# Reading a minibinder's interface with a HIT domain protein

The target is a HIT (histidine triad) domain-containing protein from Bacillota, and its sequence here may cover just one domain.

Target sequence: MCIFCQIIQKEIPGQVIYEDEQVLAILDISQVTKGHTLVMPKKHTADLVDCDEEIYQHVMKVVKKLSAHILEKTGAAGLNVLSNIHEAAGQTVEHFHVHLIPRYDENDAVEFTFHESSKQNLQEVADNIRMNTL

The starting design is an 85-residue minibinder: GKISFSLEDMKKLAEDKQLAEDVYNAALERAKKEGKKVRVKTDKHSVELSSIKEGNFQYLVMLFLEAGEPMTFVFGDPDDDDDNQ

Backbone model:
Amino acid sequence: MCIFCQIIQKEIPGQVIYEDEQVLAILDISQVTKGHTLVMPKKHTADLVDCDEEIYQHVMKVVKKLSAHILEKTGAAGLNVLSNIHEAAGQTVEHFHVHLIPRYDENDAVEFTFHESSKQNLQEVADNIRMNTL
Amino acid sequence: GKISFSLEDMKKLAEDKQLAEDVYNAALERAKKEGKKVRVKTDKHSVELSSIKEGNFQYLVMLFLEAGEPMTFVFGDPDDDDDNQ
Repeated sequence: MCIFCQIIQKEIPGQVIYEDEQVLAILDISQVTKGHTLVMPKKHTADLVDCDEEIYQHVMKVVKKLSAHILEKTGAAGLNVLSNIHEAAGQTVEHFHVHLIPRYDENDAVEFTFHESSKQNLQEVADNIRMNTL
Repeated sequence: GKISFSLEDMKKLAEDKQLAEDVYNAALERAKKEGKKVRVKTDKHSVELSSIKEGNFQYLVMLFLEAGEPMTFVFGDPDDDDDNQ
């Protein structure tokens, strides 16, 4: 049982901002930006890829509505929506969750930095990863 | 036995991941040596420490600290524990 499951079961505390039968949304404890929120299914699933389609769709419905609500209530100038898949992308709790990260100005506590990487042949990359059916 | 942590103690654990993990591991090792289980208890919550992964203990401390709930490690006989809930 992961730590998010224990919060969902009320075994440990969390600051809940939305809850229904399938979804829980809690404040991220760090609050590196005010209002940073985690949205997750109550059913344990490892990440976005592992998540059942119907549960995923409900989570994303909540994400959409809650994002608009948070923007209004916090007065944030923008908001990042992200979900990390596996440790290499920064996932630390193996329970599917979506971060909603309010952004206020370019000097807030959050910075995404992309450095130049190896050059890639776009045609070769596209040929390798093309998905022809859903 | 009991080991109580003030909110000030918990702030130190929240600021030092290695200290938090050392405290976590020491409590589990003591419980093992005494043939007991250890629970983390507050006024409002009770959870068996072994149900929390080592790497997540600091996060649990931060959750209790944010809630303003000083925590206590309670070393008890298995019959007194809440792990059957």

The site is largely nonpolar. Target residues I3, Q6 and I7 lie in helices, I26 and L27 in a strand, and M1, the stretch from K10 to Q15, I29 and V93 in loops. The binder meets it with helix 3, strand 3 and nearby loops.

All structures and binding effects here are predictions, drawn from assessing computer-built interfaces rather than from measurement. Each candidate is compared with the parent, the best design up to that point, and every edit is to the binder.

## 1. L63N

Does L63N make this binder stickier to the target?

Prediction: No, it is expected to be far less sticky.

In the parent, L63 on helix 3 rests against the target's I7 and I12. With asparagine, no reliable bound arrangement emerges. A polar amide between these isoleucines would probably give up water without finding hydrogen-bond partners. The parent stays.

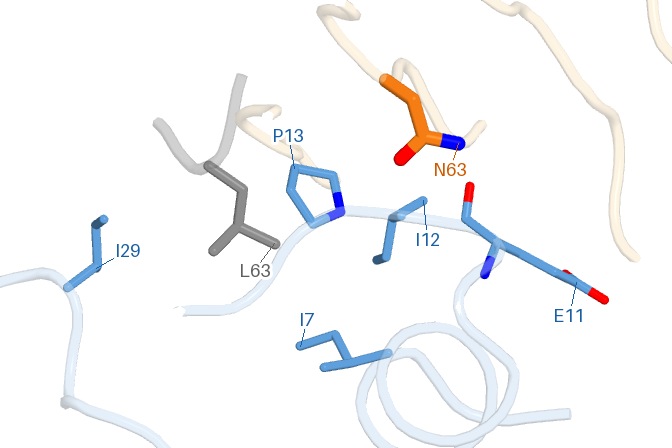
L63N is laid onto the parent's pose near target I7, I12 and I29, with the old side chain gray, the new one orange and target residues blue. Dashes in these pictures mark polar contacts in a single prediction; a bond that most other predictions lack is treated as absent in the text.

## 2. Y59L

Does Y59L render the binder less effective at binding the target?

Prediction: No, it comes out about equally effective.

Y59, also on helix 3, spans target I3, F4 and I29, whereas leucine reaches only I3. Elsewhere, binder K53 gains a salt bridge to target E94, and binder V47 loses touch with target I12. Either these shifts balance or the ring contributes little. Y59 is retained.

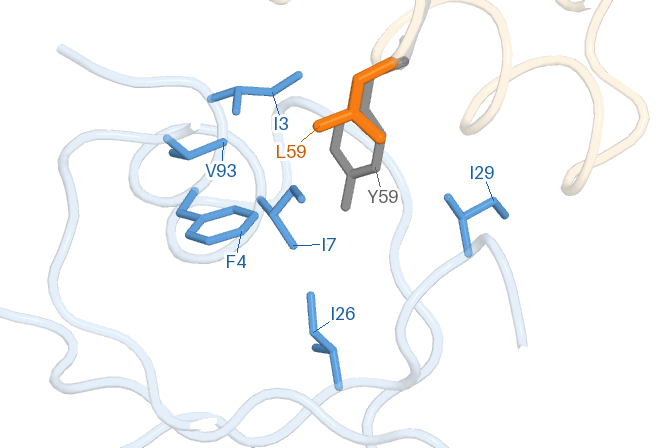
Y59L is shown with target residues including I3, F4 and I29.

## 3. I52T, Y59I, M62V and F64M

Is the combination of I52T, Y59I, M62V and F64M an upgrade?

Prediction: No, a large downgrade in modelled binding.

The parent's loop residue I52 grazes target Q6. On helix 3, Y59 covers target I3, F4 and I29, M62 brushes I29, and F64 leans on P13. The candidate has no convincing placement. Isoleucine and valine branch at the beta carbon, which can strain a helix, but no single edit can be blamed. All are dropped.

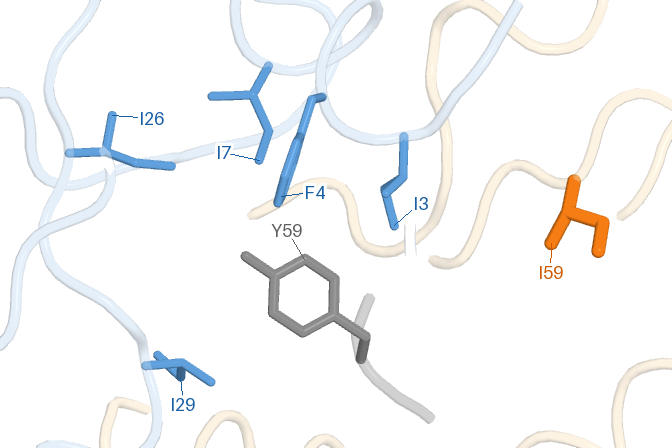
Y59I is overlaid on the parent's pose beside target I3, F4 and I29.

## 4. H45N

Is the H45N variant predicted to be the better binder here?

Prediction: No, it is predicted to be worse.

H45 lies in a binder loop, against target E11, I12 and P13. Asparagine leaves the binding pose uncertain. It can hydrogen-bond much as histidine does, so the missing ingredient may be the ring's particular size and shape. Histidine stays.

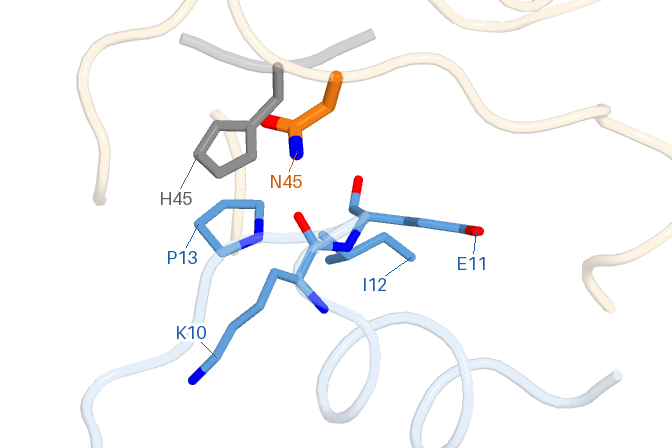
H45N appears beside target K10, E11, I12 and P13.

## 5. F64L and A67E

Do F64L and A67E make this binder stickier to the target?

Prediction: No, the pair is expected to make it less sticky.

F64 and A67, a turn apart on helix 3, both contact target P13. After the edits, the model cannot place the binder with confidence. Proline packs well against aromatic rings, so losing phenylalanine could matter, as could bringing a charged glutamate into alanine's small space. Neither edit is kept.

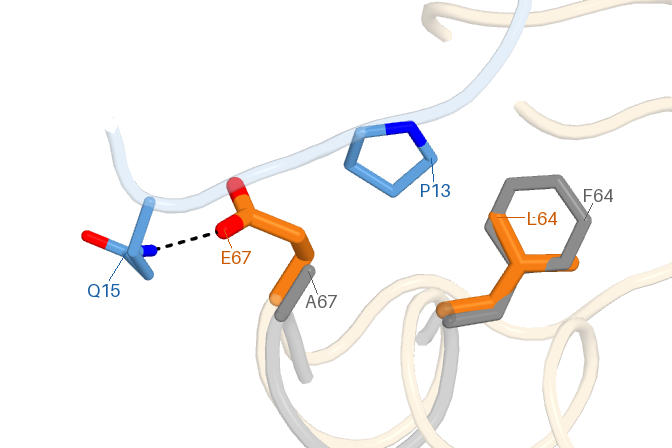
F64L and A67E are shown with target P13 and Q15.

## 6. L60A

Does L60A render the binder less effective at binding the target?

Prediction: No, it is computed to be more effective.

L60 on helix 3 presses against target I12, which alanine only skims. Binder I52 now packs against I12, while binder V47 shifts from I12 to target E11. Removing bulk may let the neighbors settle more comfortably around the target's loop. This candidate becomes the parent.

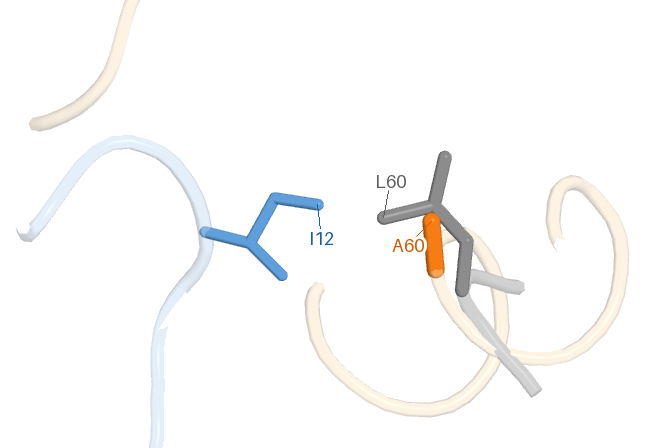
L60A is shown next to target I12.

## 7. L63M

Is L63M an upgrade?

Prediction: No, more of a sidegrade in modelled binding.

In this parent, L63 contacts target I7, I12 and I29. Methionine keeps I12 and I29 but trades I7 for P13. Its flexible, nonpolar chain seems to fill the space about as well as leucine. The parent is unchanged.

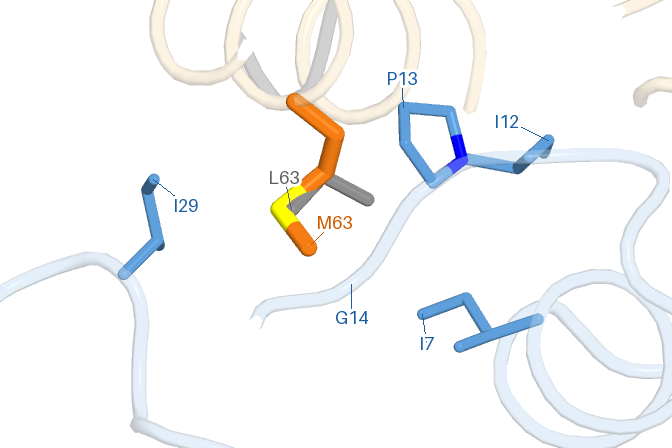
L63M sits among target I7, I12, P13, G14 and I29.

## 8. L63I

Is the L63I variant predicted to be the better binder here?

Prediction: No, it is predicted to be far worse.

Leucine's packing against target I7, I12 and I29 gives way to a complex with no dependable pose. Since the two side chains are isomers, shape is the likely cause. Isoleucine branches next to the backbone, where it may crowd the helix and reach the target poorly. The edit is discarded.

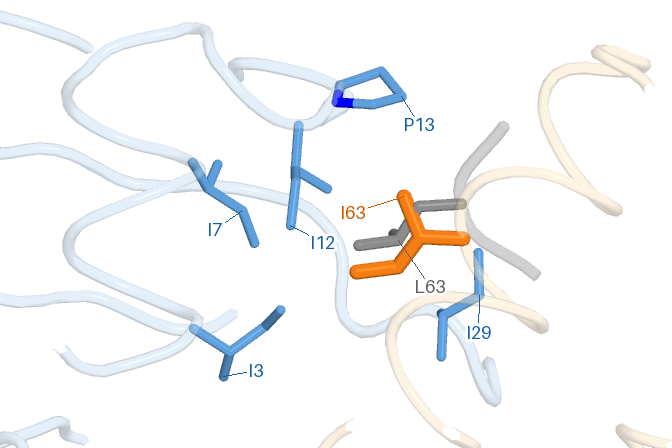
L63I is shown with target I3, I7, I12, P13 and I29.

## 9. Y59T and L63F

Do Y59T and L63F make this binder stickier to the target?

Prediction: Yes, the pair is expected to make it stickier.

T59 keeps tyrosine's contact with target I3 but gives up I29. F63 retains leucine's partners, target I7, I12 and I29, and adds I3, P13 and G14. Binder M62 also settles against I29. The broad ring plausibly fills the nonpolar patch while threonine makes room, though their contributions cannot be separated. Both carry forward.

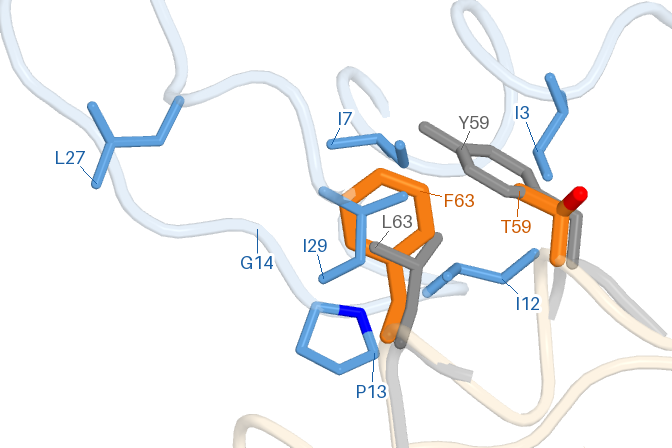
Y59T and L63F face target residues including I3, I7, I12, P13 and I29.

## 10. F63I

Does F63I render the binder less effective at binding the target?

Prediction: Yes, it is computed to be far less effective.

F63 bridges target I3, I7, I12, P13, G14 and I29. With isoleucine, the bound arrangement is again unresolved, even with the smaller threonine at 59. This supports the inference that position 63 needs reach and the right shape as well as hydrophobicity. Phenylalanine remains.

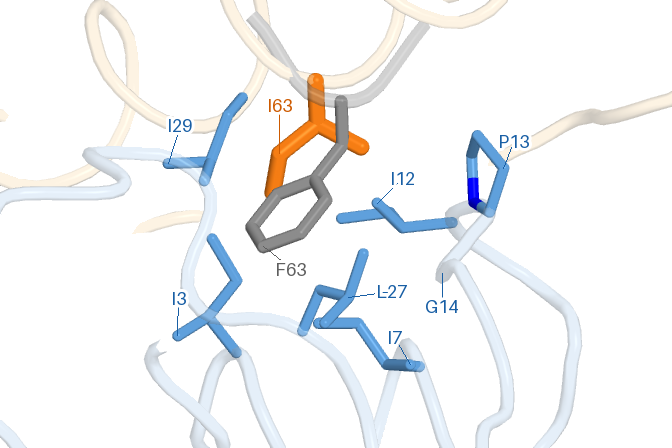
F63I is shown among target residues including I3, I7, I12, P13 and I29.

## 11. E8S

Is E8S an upgrade?

Prediction: No, a sidegrade, with modelled binding about the same.

Position 8 is on the binder's helix 1, where neither glutamate nor serine makes lasting contact with the target. Removing a charge away from the interface apparently matters little. The parent keeps E8.

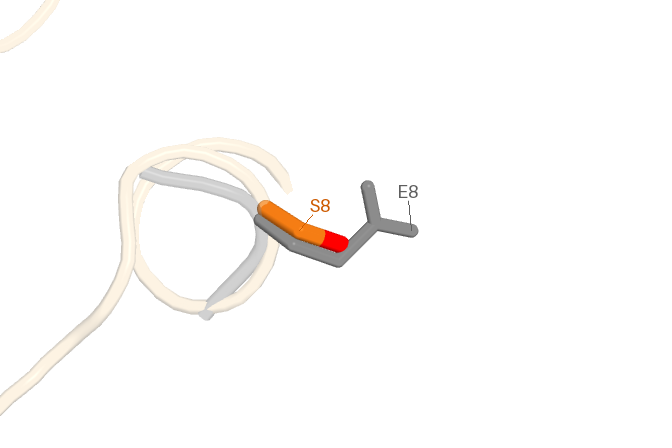
E8S is shown with no target residue close enough to draw.

## 12. H45W and S51T

Is the variant with H45W and S51T predicted to be the better binder here?

Prediction: No, it is predicted to be worse.

W45 meets target E11, I12 and P13, just as histidine does. In another binder loop, T51 preserves serine's hydrogen bonds to target Q6, including the backbone one. These unchanged contacts do not explain the decline. Both edits are set aside.

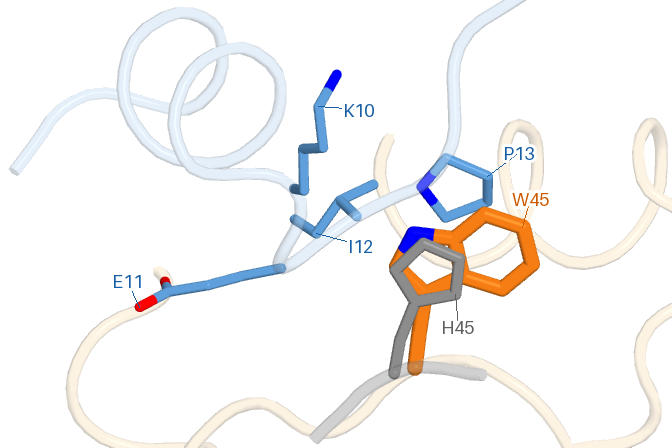
H45W lies beside target K10, E11, I12 and P13.

## 13. S51Y and I52V

Do S51Y and I52V make this binder stickier to the target?

Prediction: No, it is expected to be far less sticky.

In the parent's loop, S51 hydrogen-bonds to target Q6 and I52 lies against target I12. The candidate finds no trustworthy pose. Tyrosine may be too bulky for serine's close approach, and valine may fall short of I12. Either or both could be responsible, and the parent stands.

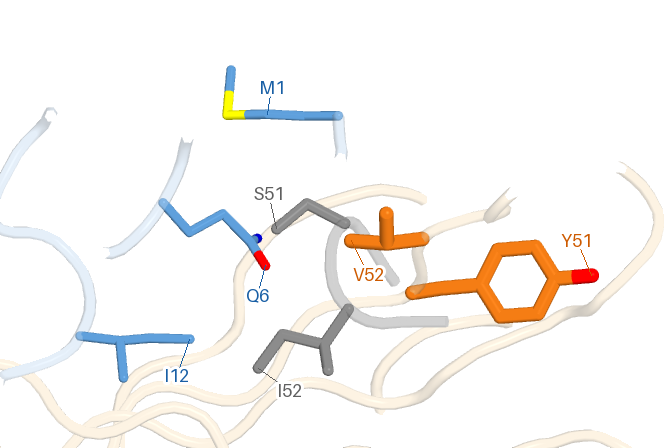
S51Y and I52V are laid onto the parent's pose near target M1, Q6 and I12.

## 14. I52N

Does I52N render the binder less effective at binding the target?

Prediction: Yes, it is computed to be far less effective.

I52 offers target I12 a nonpolar partner, and with asparagine the binder has no well-defined placement. Because this edit comes alone, it shows that position 52 matters in the model. Isoleucine may both cover I12 and brace the loop carrying S51. It stays.

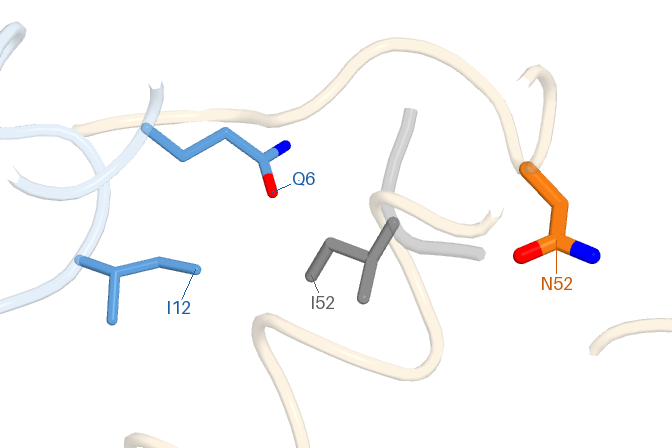
I52N is superimposed on the parent's pose beside target Q6 and I12.

## 15. E66D

Is E66D an upgrade?

Prediction: Yes, an upgrade in modelled binding.

E66 on helix 3 rests against target Q15 and I29. Aspartate keeps the I29 contact and forms a hydrogen bond with Q15. The charge is unchanged, so the gain probably comes from the shorter chain positioning its carboxylate better. D66 joins the parent.

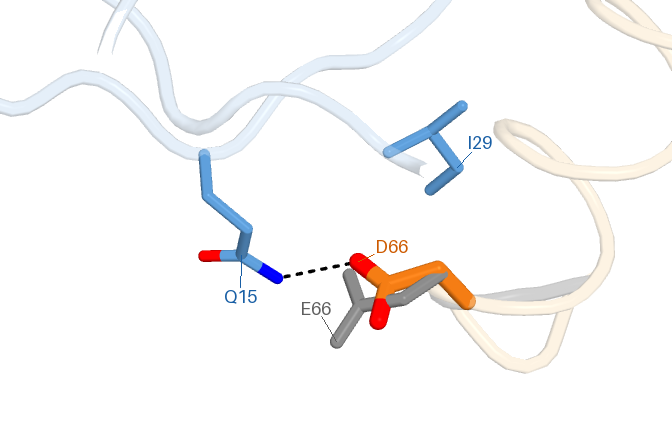
E66D is shown with target Q15 and I29.

## 16. E21R, N56M, G76R and D79N

Is the variant with E21R, N56M, G76R and D79N predicted to be the better binder here?

Prediction: Yes, it is predicted to be better.

On helix 3, N56 touches target I3, and the longer, nonpolar methionine reaches V93 as well. Positions 21 (helix 2), 76 (strand 4) and 79 (a loop) make no sustained target contact before or after. M56 offers a plausible explanation, but the other edits make the binder more positive and could affect its fold. The whole set carries forward.

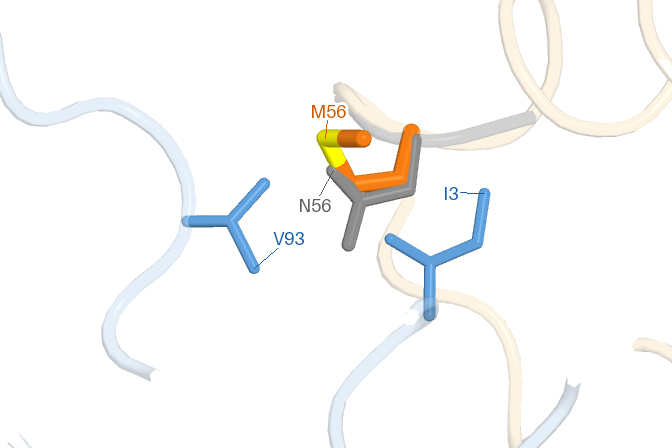
N56M is shown with target I3 and V93.

## 17. S46N, I52L, F63I and D66T

Do S46N, I52L, F63I and D66T make this binder stickier to the target?

Prediction: No, it is expected to be far less sticky.

In the parent, S46 on strand 3 grazes target E11, and I52 lightly touches target Q6 and I12. F63 spreads across the nonpolar patch, now including target I26, while D66 bonds to Q15 and contacts I29. No credible pose survives the edits. F63I alone is very costly in candidate 10 and may suffice here, leaving the others' effects unknown. None is adopted.

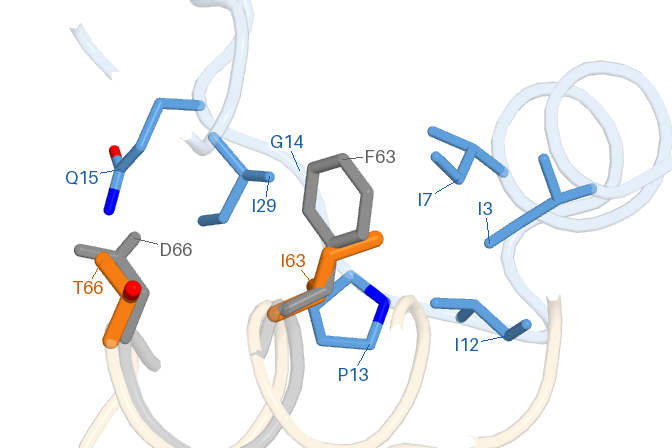
F63I and D66T are laid onto the parent's pose near target I7, I12, P13, Q15 and I29.

## What does this target want from a binder?

The best design is candidate 16, which carries E21R, N56M, Y59T, L60A, L63F, E66D, G76R and D79N. It is predicted to bind far better than the start, with a confidently modelled interface.

Final sequence: GKISFSLEDMKKLAEDKQLARDVYNAALERAKKEGKKVRVKTDKHSVELSSIKEGMFQTAVMFFLDAGEPMTFVFRDPNDDDDNQ

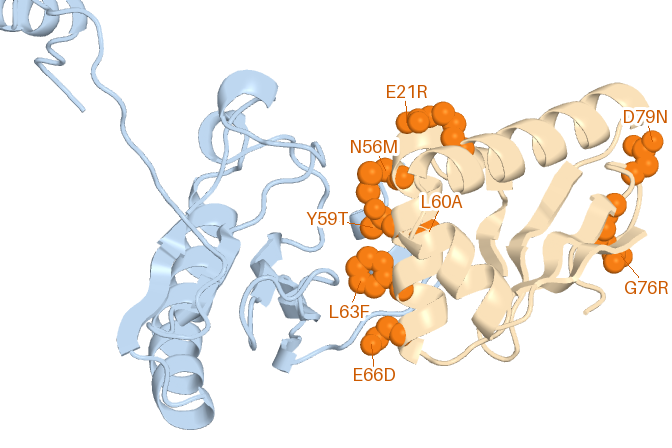
The final complex shows the target in pale blue, the binder in pale orange and the side chains that differ from the start as orange spheres.

The predictions favor a nonpolar helix face centered on binder position 63. Phenylalanine there, introduced together with T59, covers target I3, I7, I12, P13, G14, I26 and I29. Around it, M56 reaches target I3 and V93, M62 meets I29, and F64 and A67 flank P13, although none of these is tested alone. Single edits support a small alanine at 60 and a short aspartate at 66 that can hydrogen-bond to target Q15.

In the binder's loops, the predictions favor keeping histidine at 45 against target E11, I12 and P13, serine at 51 for hydrogen bonds to Q6, and isoleucine at 52, even though its final contact is light.

They argue most clearly against asparagine at 45, 52 or 63 and isoleucine at 63. Bulkier residues at 45 or 51 and a charge at 67 also warrant caution, though each appears only alongside another edit.